# A minibinder for a Leviviricetes coat protein

The target is a coat protein from Leviviricetes.

Target sequence: MALSDPLSITINGTAHSLPRTSAAPNKGTYTSNDGTVQETASHQYGKRNRHLFRVDTSKVAADPFQSSVNARYAMSAYLVIDAPTVGYTVAEQKAVVDGLIAQLSASSGALITKIIGGEN

Starting binder: HHNHPEDANLPAGEVLWRAMNEYLDEAYPPDAGPHVFIMIGDDRSQRAMAAALRRTAEELRRRREQ

Computed backbone of the complex, before any changes:
């Protein structure tokens, strides 16, 4: 099973098209043409079922201590769903994830901003 | 399942994903409720977390074998 090709993600107002760059039975990767944004879907099946969706970003920016020197910075953000094989339907798992994502996205990501700012 | 003696050539996110699977296999029974993780990390923090998760998984496995 494959996700859409290409995938698209908008980060800080910039849309990134991510053509599929590798495929395996339980793993697919999608990478922007300049290599700065990648997404990965990966699955592990067994006694429990686990699903990953990860975005990896990188940039080159001036070194904060030497403005004439560049450094590479990278960051990843993950969604992992780890579930038993029985007891929780796909719909039940999806419902909880949908709720969290909607909450995080509401009001232009206000909750994300508050959490990063240290509010509790 | 086999040891992963060298992950230096893998992206940090892939190393952490493998370490999470090793840890989750040891930390929870198969019928435990679902876990959902949303995480952000740079290359160094991901590799450090992966090492810590693998160490914990090894300790849990050793205790179970006693």
């Amino acid at each position: 099973m494959a996700l859409s090709d290409p995938l698209s993600i908008t980060i800080n107002g910039t849309a990134h098209s991510l053509p599929r760059t590798s495929a395996a039975p339980n793993k697919g990767t999608y990478t922007s043409n300049d290599g700065t944004v990648q997404e990965t879907a990966s699955h592990q099946y067994g006694k429990r079922n686990r699903h990953l969706f990860r975005v990896d970003t990188s940039k080159v920016a001036a070194d904060p201590f030497q403005s004439s020197v560049n450094a590479r910075y990278a960051m990843s953000a993950y969604l992992v769903i780890d579930a038993p094989t029985v007891g929780y339907t796909v719909a039940e798992q999806k419902a909880v994830v949908d709720g969290l994502i909607a909450q995080l996205s509401a009001s232009s990501g206000a909750l994300i901003t508050k959490i990063i700012g240290g509010e509790n | 399942h086999h040891n992963h003696p060298e992950d230096a050539n893998l992206p940090a996110g892939e190393v952490l994903w493998r370490a999470m699977n090793e840890y989750l296999d040891e930390a929870y029974p198969p019928d435990a409720g679902p876990h959902v993780f949303i995480m952000i990390g740079d290359d160094r923090s991901q590799r450090a977390m992966a090492a810590a998760l693998r160490r914990t998984a090894e300790e849990l496995r050793r205790r179970r074998e006693q």

All structures and binding changes described here are computational predictions, not measurements.

## M20→I/N21→K/P30→S

The starting binder, which is the first reference, has no reliably modelled position on the target, so no contacts can be assigned to its M20 and N21, in helix 2, or its loop residue P30. In summary, M20→I/N21→K/P30→S is a predicted setback. The variant also lacks a reliable pose, leaving the cause unknown.

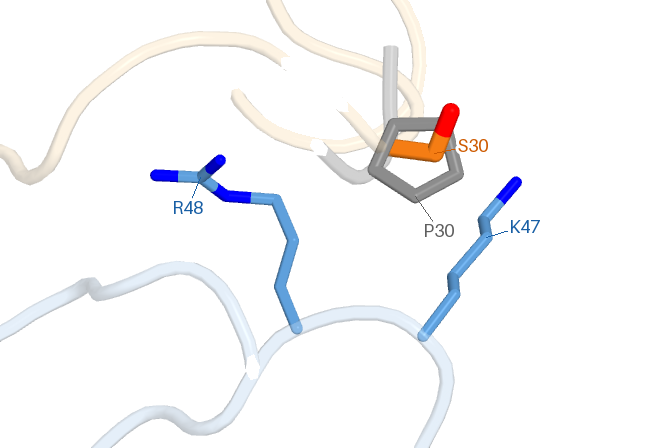
P30→S with target K47 and R48; close-ups show old side chains in gray, new ones in orange and target residues in blue. Only one of the repeated predictions is pictured each time, with dashes for its possible hydrogen bonds; some don't hold up in repeat predictions, and the text doesn't count them.

## G33→K

Binder G33 is a loop residue without assignable partners. The predicted consequence of G33→K is preserved binding. Adding a long, charged side chain does not settle the pose, and the reference stands.

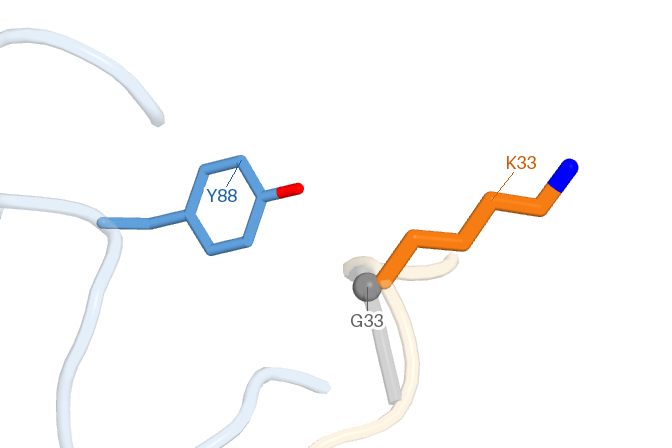
G33→K with target Y88.

## G13→A

Binder G13 lies in helix 2, its contacts undefined. The G13→A variant will presumably bind on par with the reference. Alanine generally favors helices, but placement remains uncertain and the replacement is dropped.

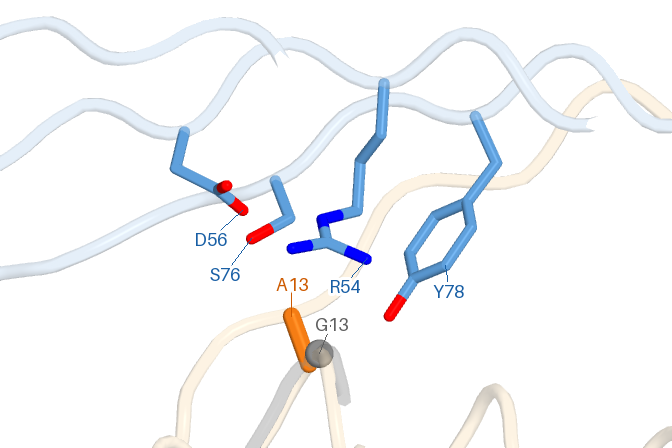
G13→A with target R54, D56, S76 and Y78.

## E14→D

Binder E14, next along the helix, also has no established partner. With E14→D, binding is expected to stay level with the reference. Shortening the acid leaves the pose unresolved, and glutamate stays.

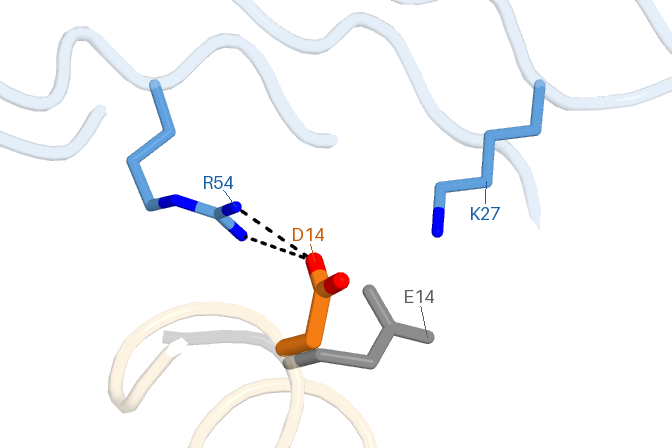
E14→D with target K27 and R54.

## W17→K/L24→D/P34→L

Binder W17 and L24 belong to helix 2 and P34 to a loop, all without defined contacts. Predicted binding after W17→K/L24→D/P34→L is worse than that of the reference. Charging two hydrophobic positions may be costly, but no dependable pose supports that inference.

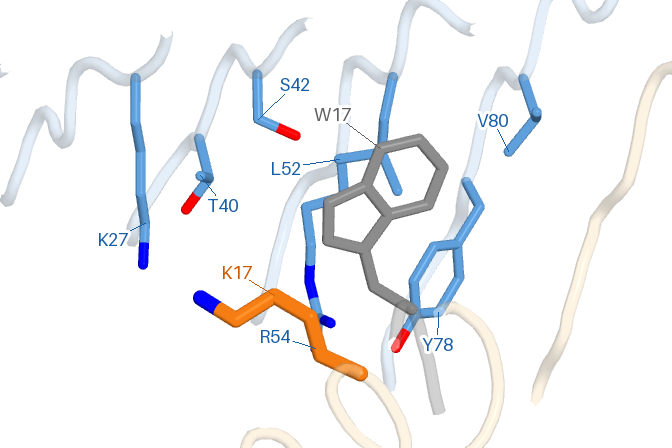
W17→K with target residues including S42, L52 and V80.

## A12→F/L24→G/M39→R

Binder A12 and L24 in helix 2 and M39 in the strand have no assignable contacts. Under A12→F/L24→G/M39→R, predicted affinity goes down. Glycine may destabilize the helix, although the unresolved complex cannot identify a cause. The starting binder remains the reference.

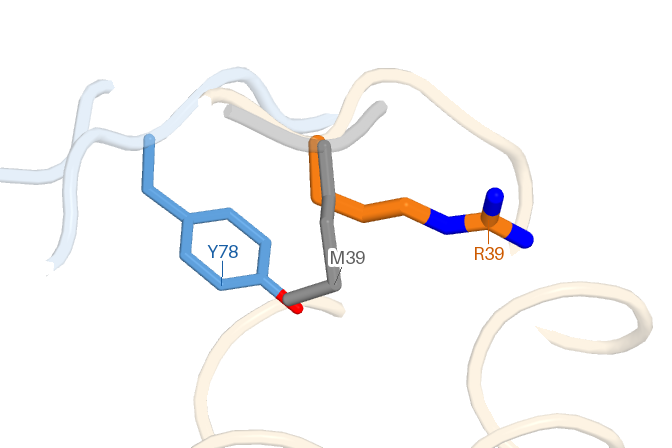
M39→R with target Y78.

## H35→N

Binder H35 sits at the beginning of the strand, its partners unknown. Overall, H35→N is a predicted improvement and becomes the reference. The binder now has a credible pose, in which N35 pairs backbone to backbone with target D82 and makes a further hydrogen bond to it. The compact amide may help fix the binder's strand alongside the target's.

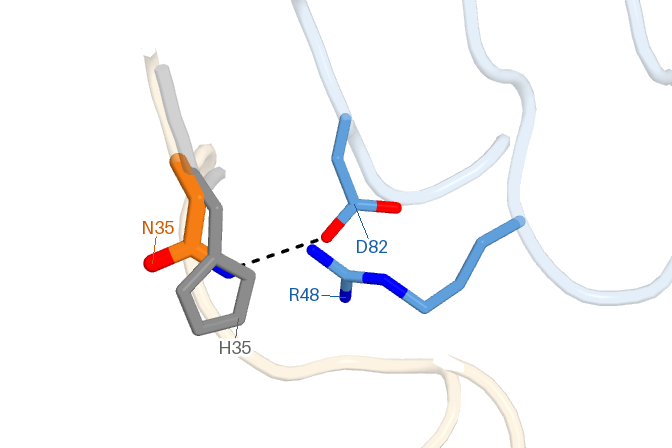
H35→N with target R48 and D82.

## M39→F

Binder M39 shares a backbone hydrogen bond with target Y78 and rests against it. The expected consequence of M39→F is unchanged binding. Phenylalanine keeps both interactions, suggesting that either hydrophobic side chain can cover the tyrosine. The reference retains methionine.

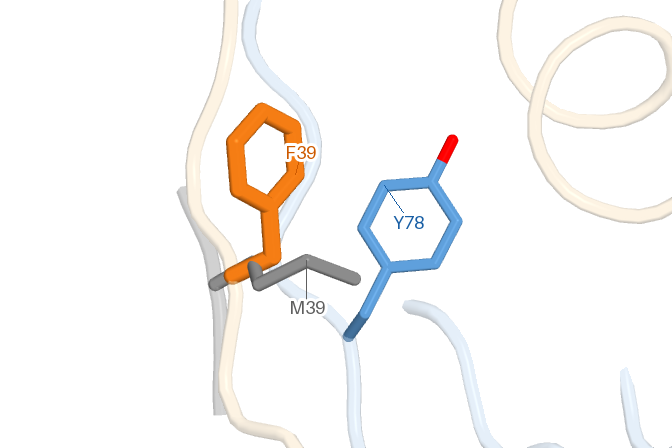
M39→F with target Y78.

## G41→A

Binder G41 continues the strand pairing through a backbone hydrogen bond with target S76. The G41→A variant is predicted to bind about as well as the reference. That bond, which needs no side chain, survives, and binder D43 gains a salt bridge to target R72 without evident benefit. The replacement is set aside.

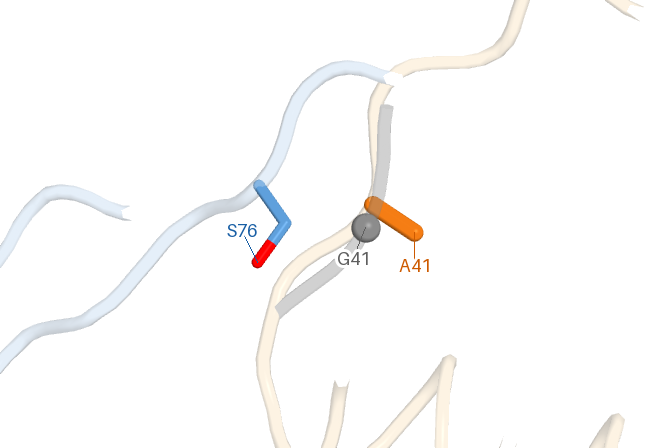
G41→A with target S76.

## L16→M

Binder L16 leans from helix 2 onto target Y78. With L16→M, binding is expected to increase, and the variant becomes the reference. Methionine still covers Y78. Binder L24 gains a backbone hydrogen bond with target R50, while binder G13 loses one with Y78. The flexible, unbranched side chain may let the helix settle more favorably.

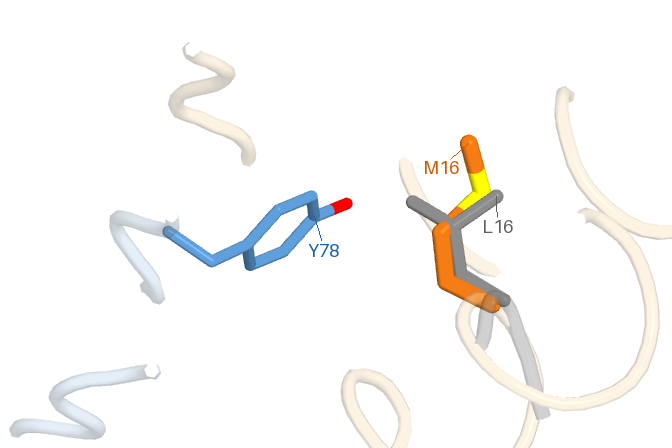
L16→M with target Y78.

## F37→Y

Binder F37 pairs with the backbone of target V80 and lies against that valine. Modelled binding after F37→Y is on par with that of the reference. Both contacts persist, and the added hydroxyl appears to contribute nothing, so phenylalanine stays.

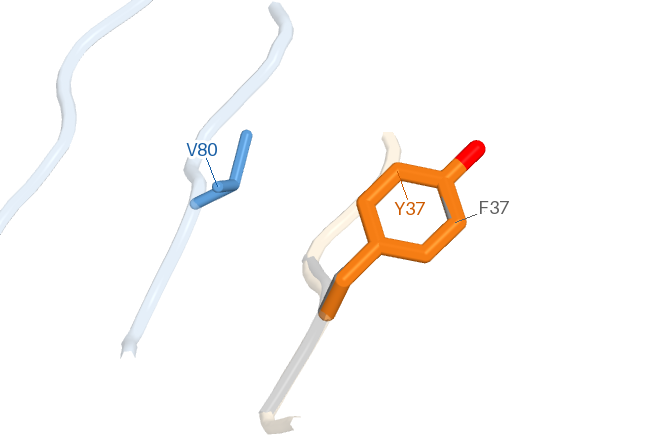
F37→Y with target V80.

## M20→Q

Binder M20 meets target V80 from helix 2. Under M20→Q, predicted affinity goes up, making this variant the reference. Yet glutamine only grazes target Y78 and V80, and hydrogen bonds disappear between binder W17 and target S42 and between binder L24 and target R50. The contacts do not explain the gain.

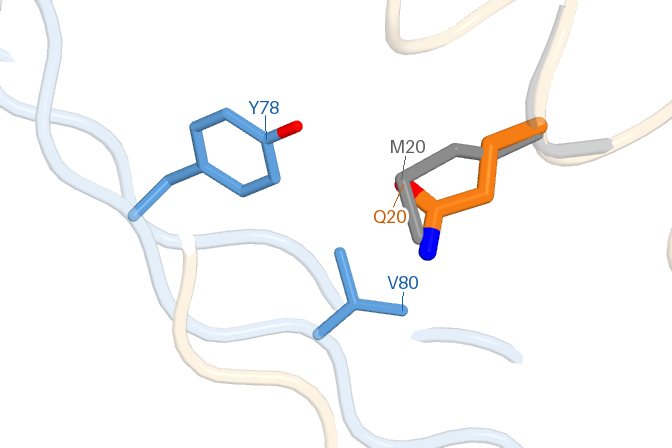
M20→Q with target Y78 and V80.

## D43→Q

Binder D43, in helix 3, forms a backbone hydrogen bond with target A74. In sum, D43→Q is predicted to be neutral and is not adopted. Glutamine loses the bond and scarcely reaches A74, suggesting that this end of the pairing is dispensable here.

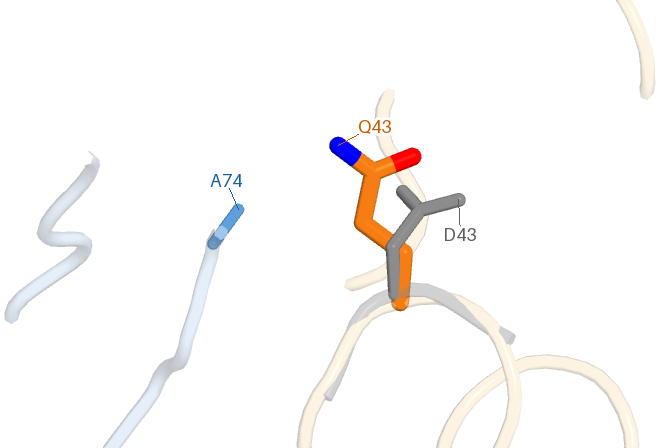
D43→Q with target A74.

## Q20→M/M39→F/G41→A

Binder Q20 skims target Y78 and V80, M39 pairs with and covers target Y78, and G41 pairs with target S76. The predicted consequence of Q20→M/M39→F/G41→A is greatly strengthened binding, and all three enter the reference.

M20 again presses on target V80, while F39 and A41 preserve the strand contacts. The hydrogen bonds from binder W17 to target S42 and binder L24 to target R50 return, and binder D43 nestles against target A74. Separately, M39→F and G41→A were neutral and glutamine was favored at position 20, so the gain probably depends on the combination or its sequence context.

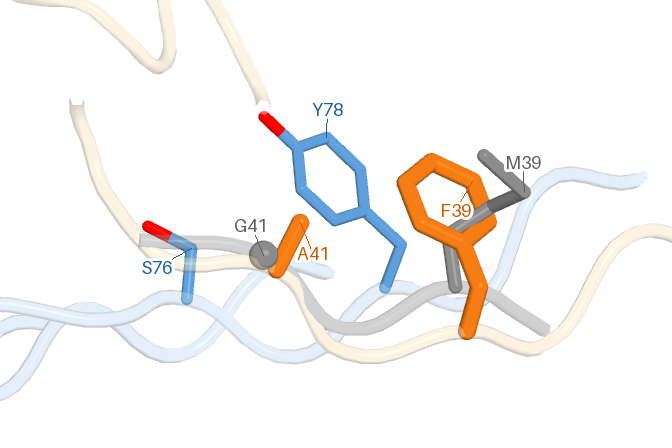
M39→F and G41→A with target S76 and Y78.

## E14→R/V36→L/I38→V

Binder E14 forms salt bridges with target K27 and R54. In the binder's strand, V36 contacts target I81 and V97, and I38 contacts target L79 and V97. The E14→R/V36→L/I38→V variant will presumably bind far more weakly than the reference.

R14 puts positive charge beside target K27, L36 loses target I81, and the shorter V38 only brushes target Y78, L79 and L100. Binder D43 also loses its hold on target A74, although binder I40 reaches target M75. Repulsion and poorer hydrophobic fit are both plausible causes, and the variant is rejected.

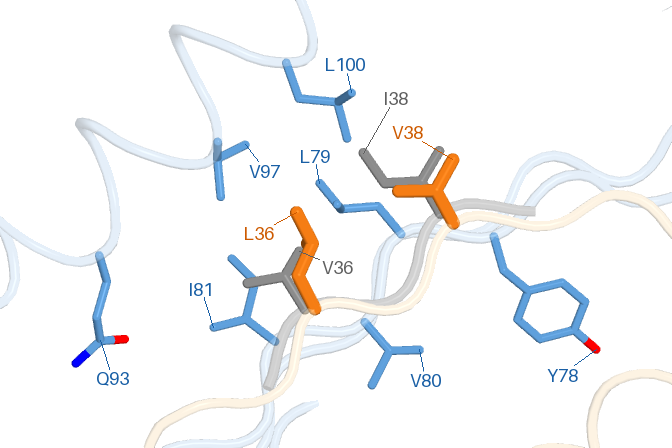
V36→L and I38→V with target residues including L79, I81 and V97.

## L24→H

Binder L24 lies against target R50 and D82, with a backbone hydrogen bond to R50. With L24→H, binding is expected to decrease sharply. Histidine touches and hydrogen-bonds to R50 but leaves D82, which binder Y28 now contacts. A rigid, polar ring probably fits this space less well than leucine, which is retained.

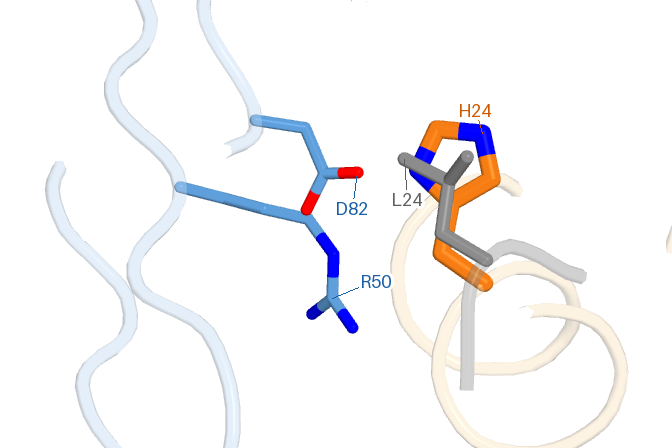
L24→H with target R50 and D82.

## E14→D/P30→L/D43→E

Binder E14 bridges to target K27 and R54, P30 touches target K47 and makes a backbone hydrogen bond with target R48, and D43 pairs with and touches target A74. Predicted binding after E14→D/P30→L/D43→E is much worse, so the reference stands.

D14 keeps both salt bridges, and E43 trades its backbone bond for a salt bridge to target R72. L30 still touches K47, but both it and binder P29 lose their bonds to R48. Binder L24 loses its bond to target R50, and binder V36 leaves target I81. Removing the rigid proline may unsettle the loop, though this variant does not isolate that effect.

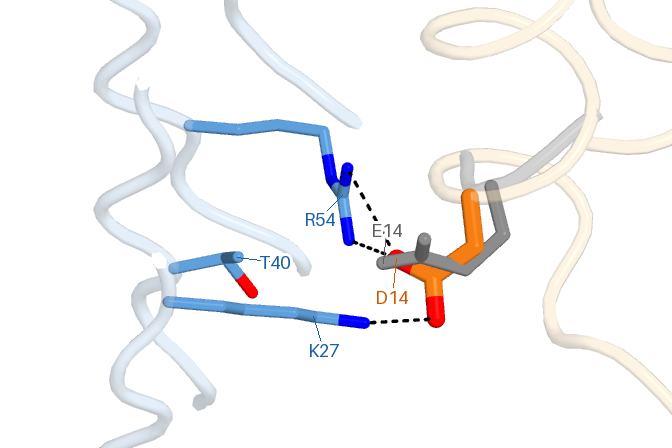
E14→D with target K27, T40 and R54.

## E14→D/G33→K/I40→S

Binder E14 pairs with the charges of target K27 and R54, G33 makes a backbone hydrogen bond with target R48, and I40 rests on target A77. Under E14→D/G33→K/I40→S, predicted affinity rises, and all three replacements are carried forward.

D14 keeps only the R54 salt bridge, and S40 still touches A77. K33 retains the backbone bond and adds contact with target Y88, whose ring suits lysine's long hydrocarbon stem. Binder I38 reaches target I101, while binder L24 loses its bond to target R50. The extra packing may explain the gain, but no single replacement can be credited.

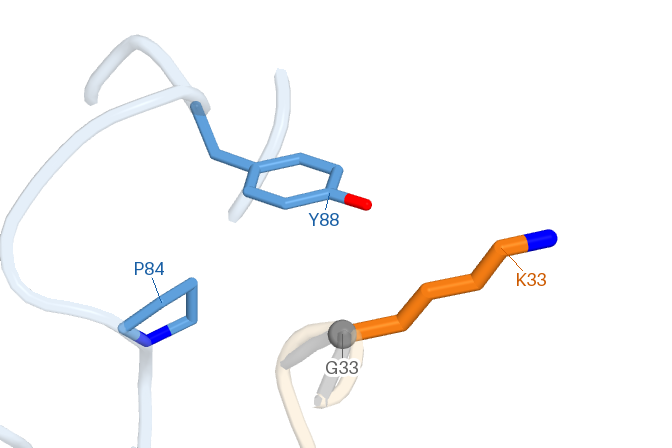
G33→K with target P84 and Y88.

## W17→L/D25→E/D42→V

Binder W17 hydrogen-bonds to target S42 and covers target R50, L52 and V80. Binder D25 forms a salt bridge with R50, and binder D42 lightly touches target A74 and M75. On balance, W17→L/D25→E/D42→V is a large predicted setback and is discarded.

E25 and V42 keep their predecessors' contacts, but L17 touches only S42 and L52 and cannot donate the indole's hydrogen bond. Despite some gains elsewhere, binder M20, N21 and P34 lose contacts with target V80, R50 and Q93, respectively. Losing tryptophan's broad ring is the likeliest cause, though it is not tested alone.

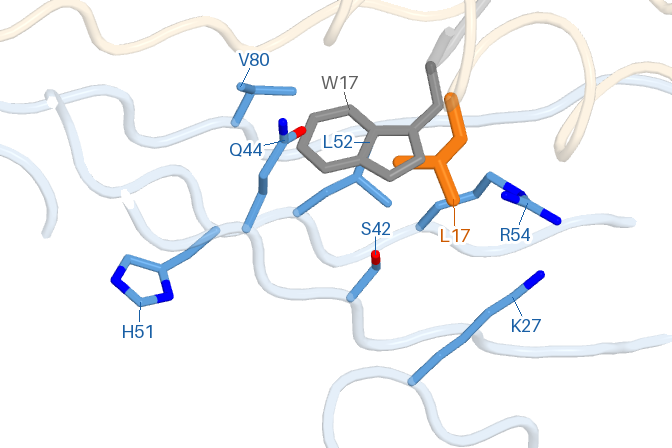
W17→L with target residues including S42, L52 and V80.

## What the target wants

The best design carries E14→D/L16→M/G33→K/H35→N/M39→F/I40→S/G41→A. It has a confidently modelled interface and is predicted to bind far better than the starting binder.

Final binder: HHNHPEDANLPAGDVMWRAMNEYLDEAYPPDAKPNVFIFSADDRSQRAMAAALRRTAEELRRRREQ

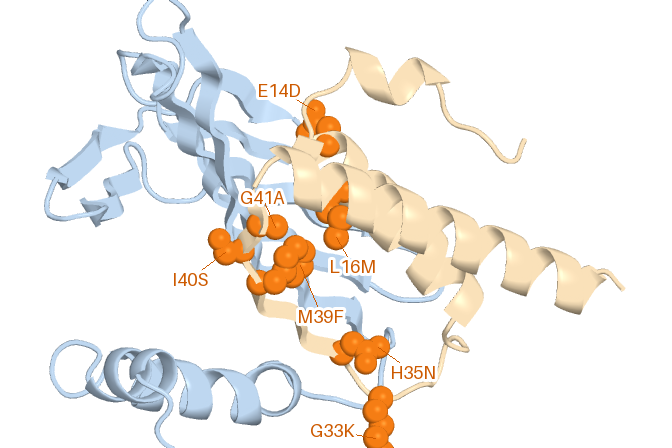
The final complex, with the target in pale blue, the binder in pale orange and side chains differing from the start as orange spheres.

The predictions favor a strand that pairs binder N35, F37, F39 and A41 with target D82, V80, Y78 and S76. Asparagine at 35 is the replacement that first yields a credible pose. Binder positions 37 and 39 suit aromatic or similarly large hydrophobic side chains, while branched V36 and I38 fit against target L79, I81, V97 and I101.

Along the binder's helix 2, the predictions favor methionine at 16 against target Y78, tryptophan at 17 over target L52 and V80, and leucine at 24 beside target R50 and D82. Methionine at 20 serves the final combination, although the preference there appears to depend on context. Acids at binder positions 14 and 25 complement target R54 and R50. In the binder's loop, backbone bonds hold target R48, P30 meets target K47, and K33 and P34 cover target Y88.

The clearest replacement to avoid is histidine at binder position 24. On the weaker evidence of combined replacements, the predictions also disfavor positive charge at 14, loss of W17 or P30, and resizing V36 and I38.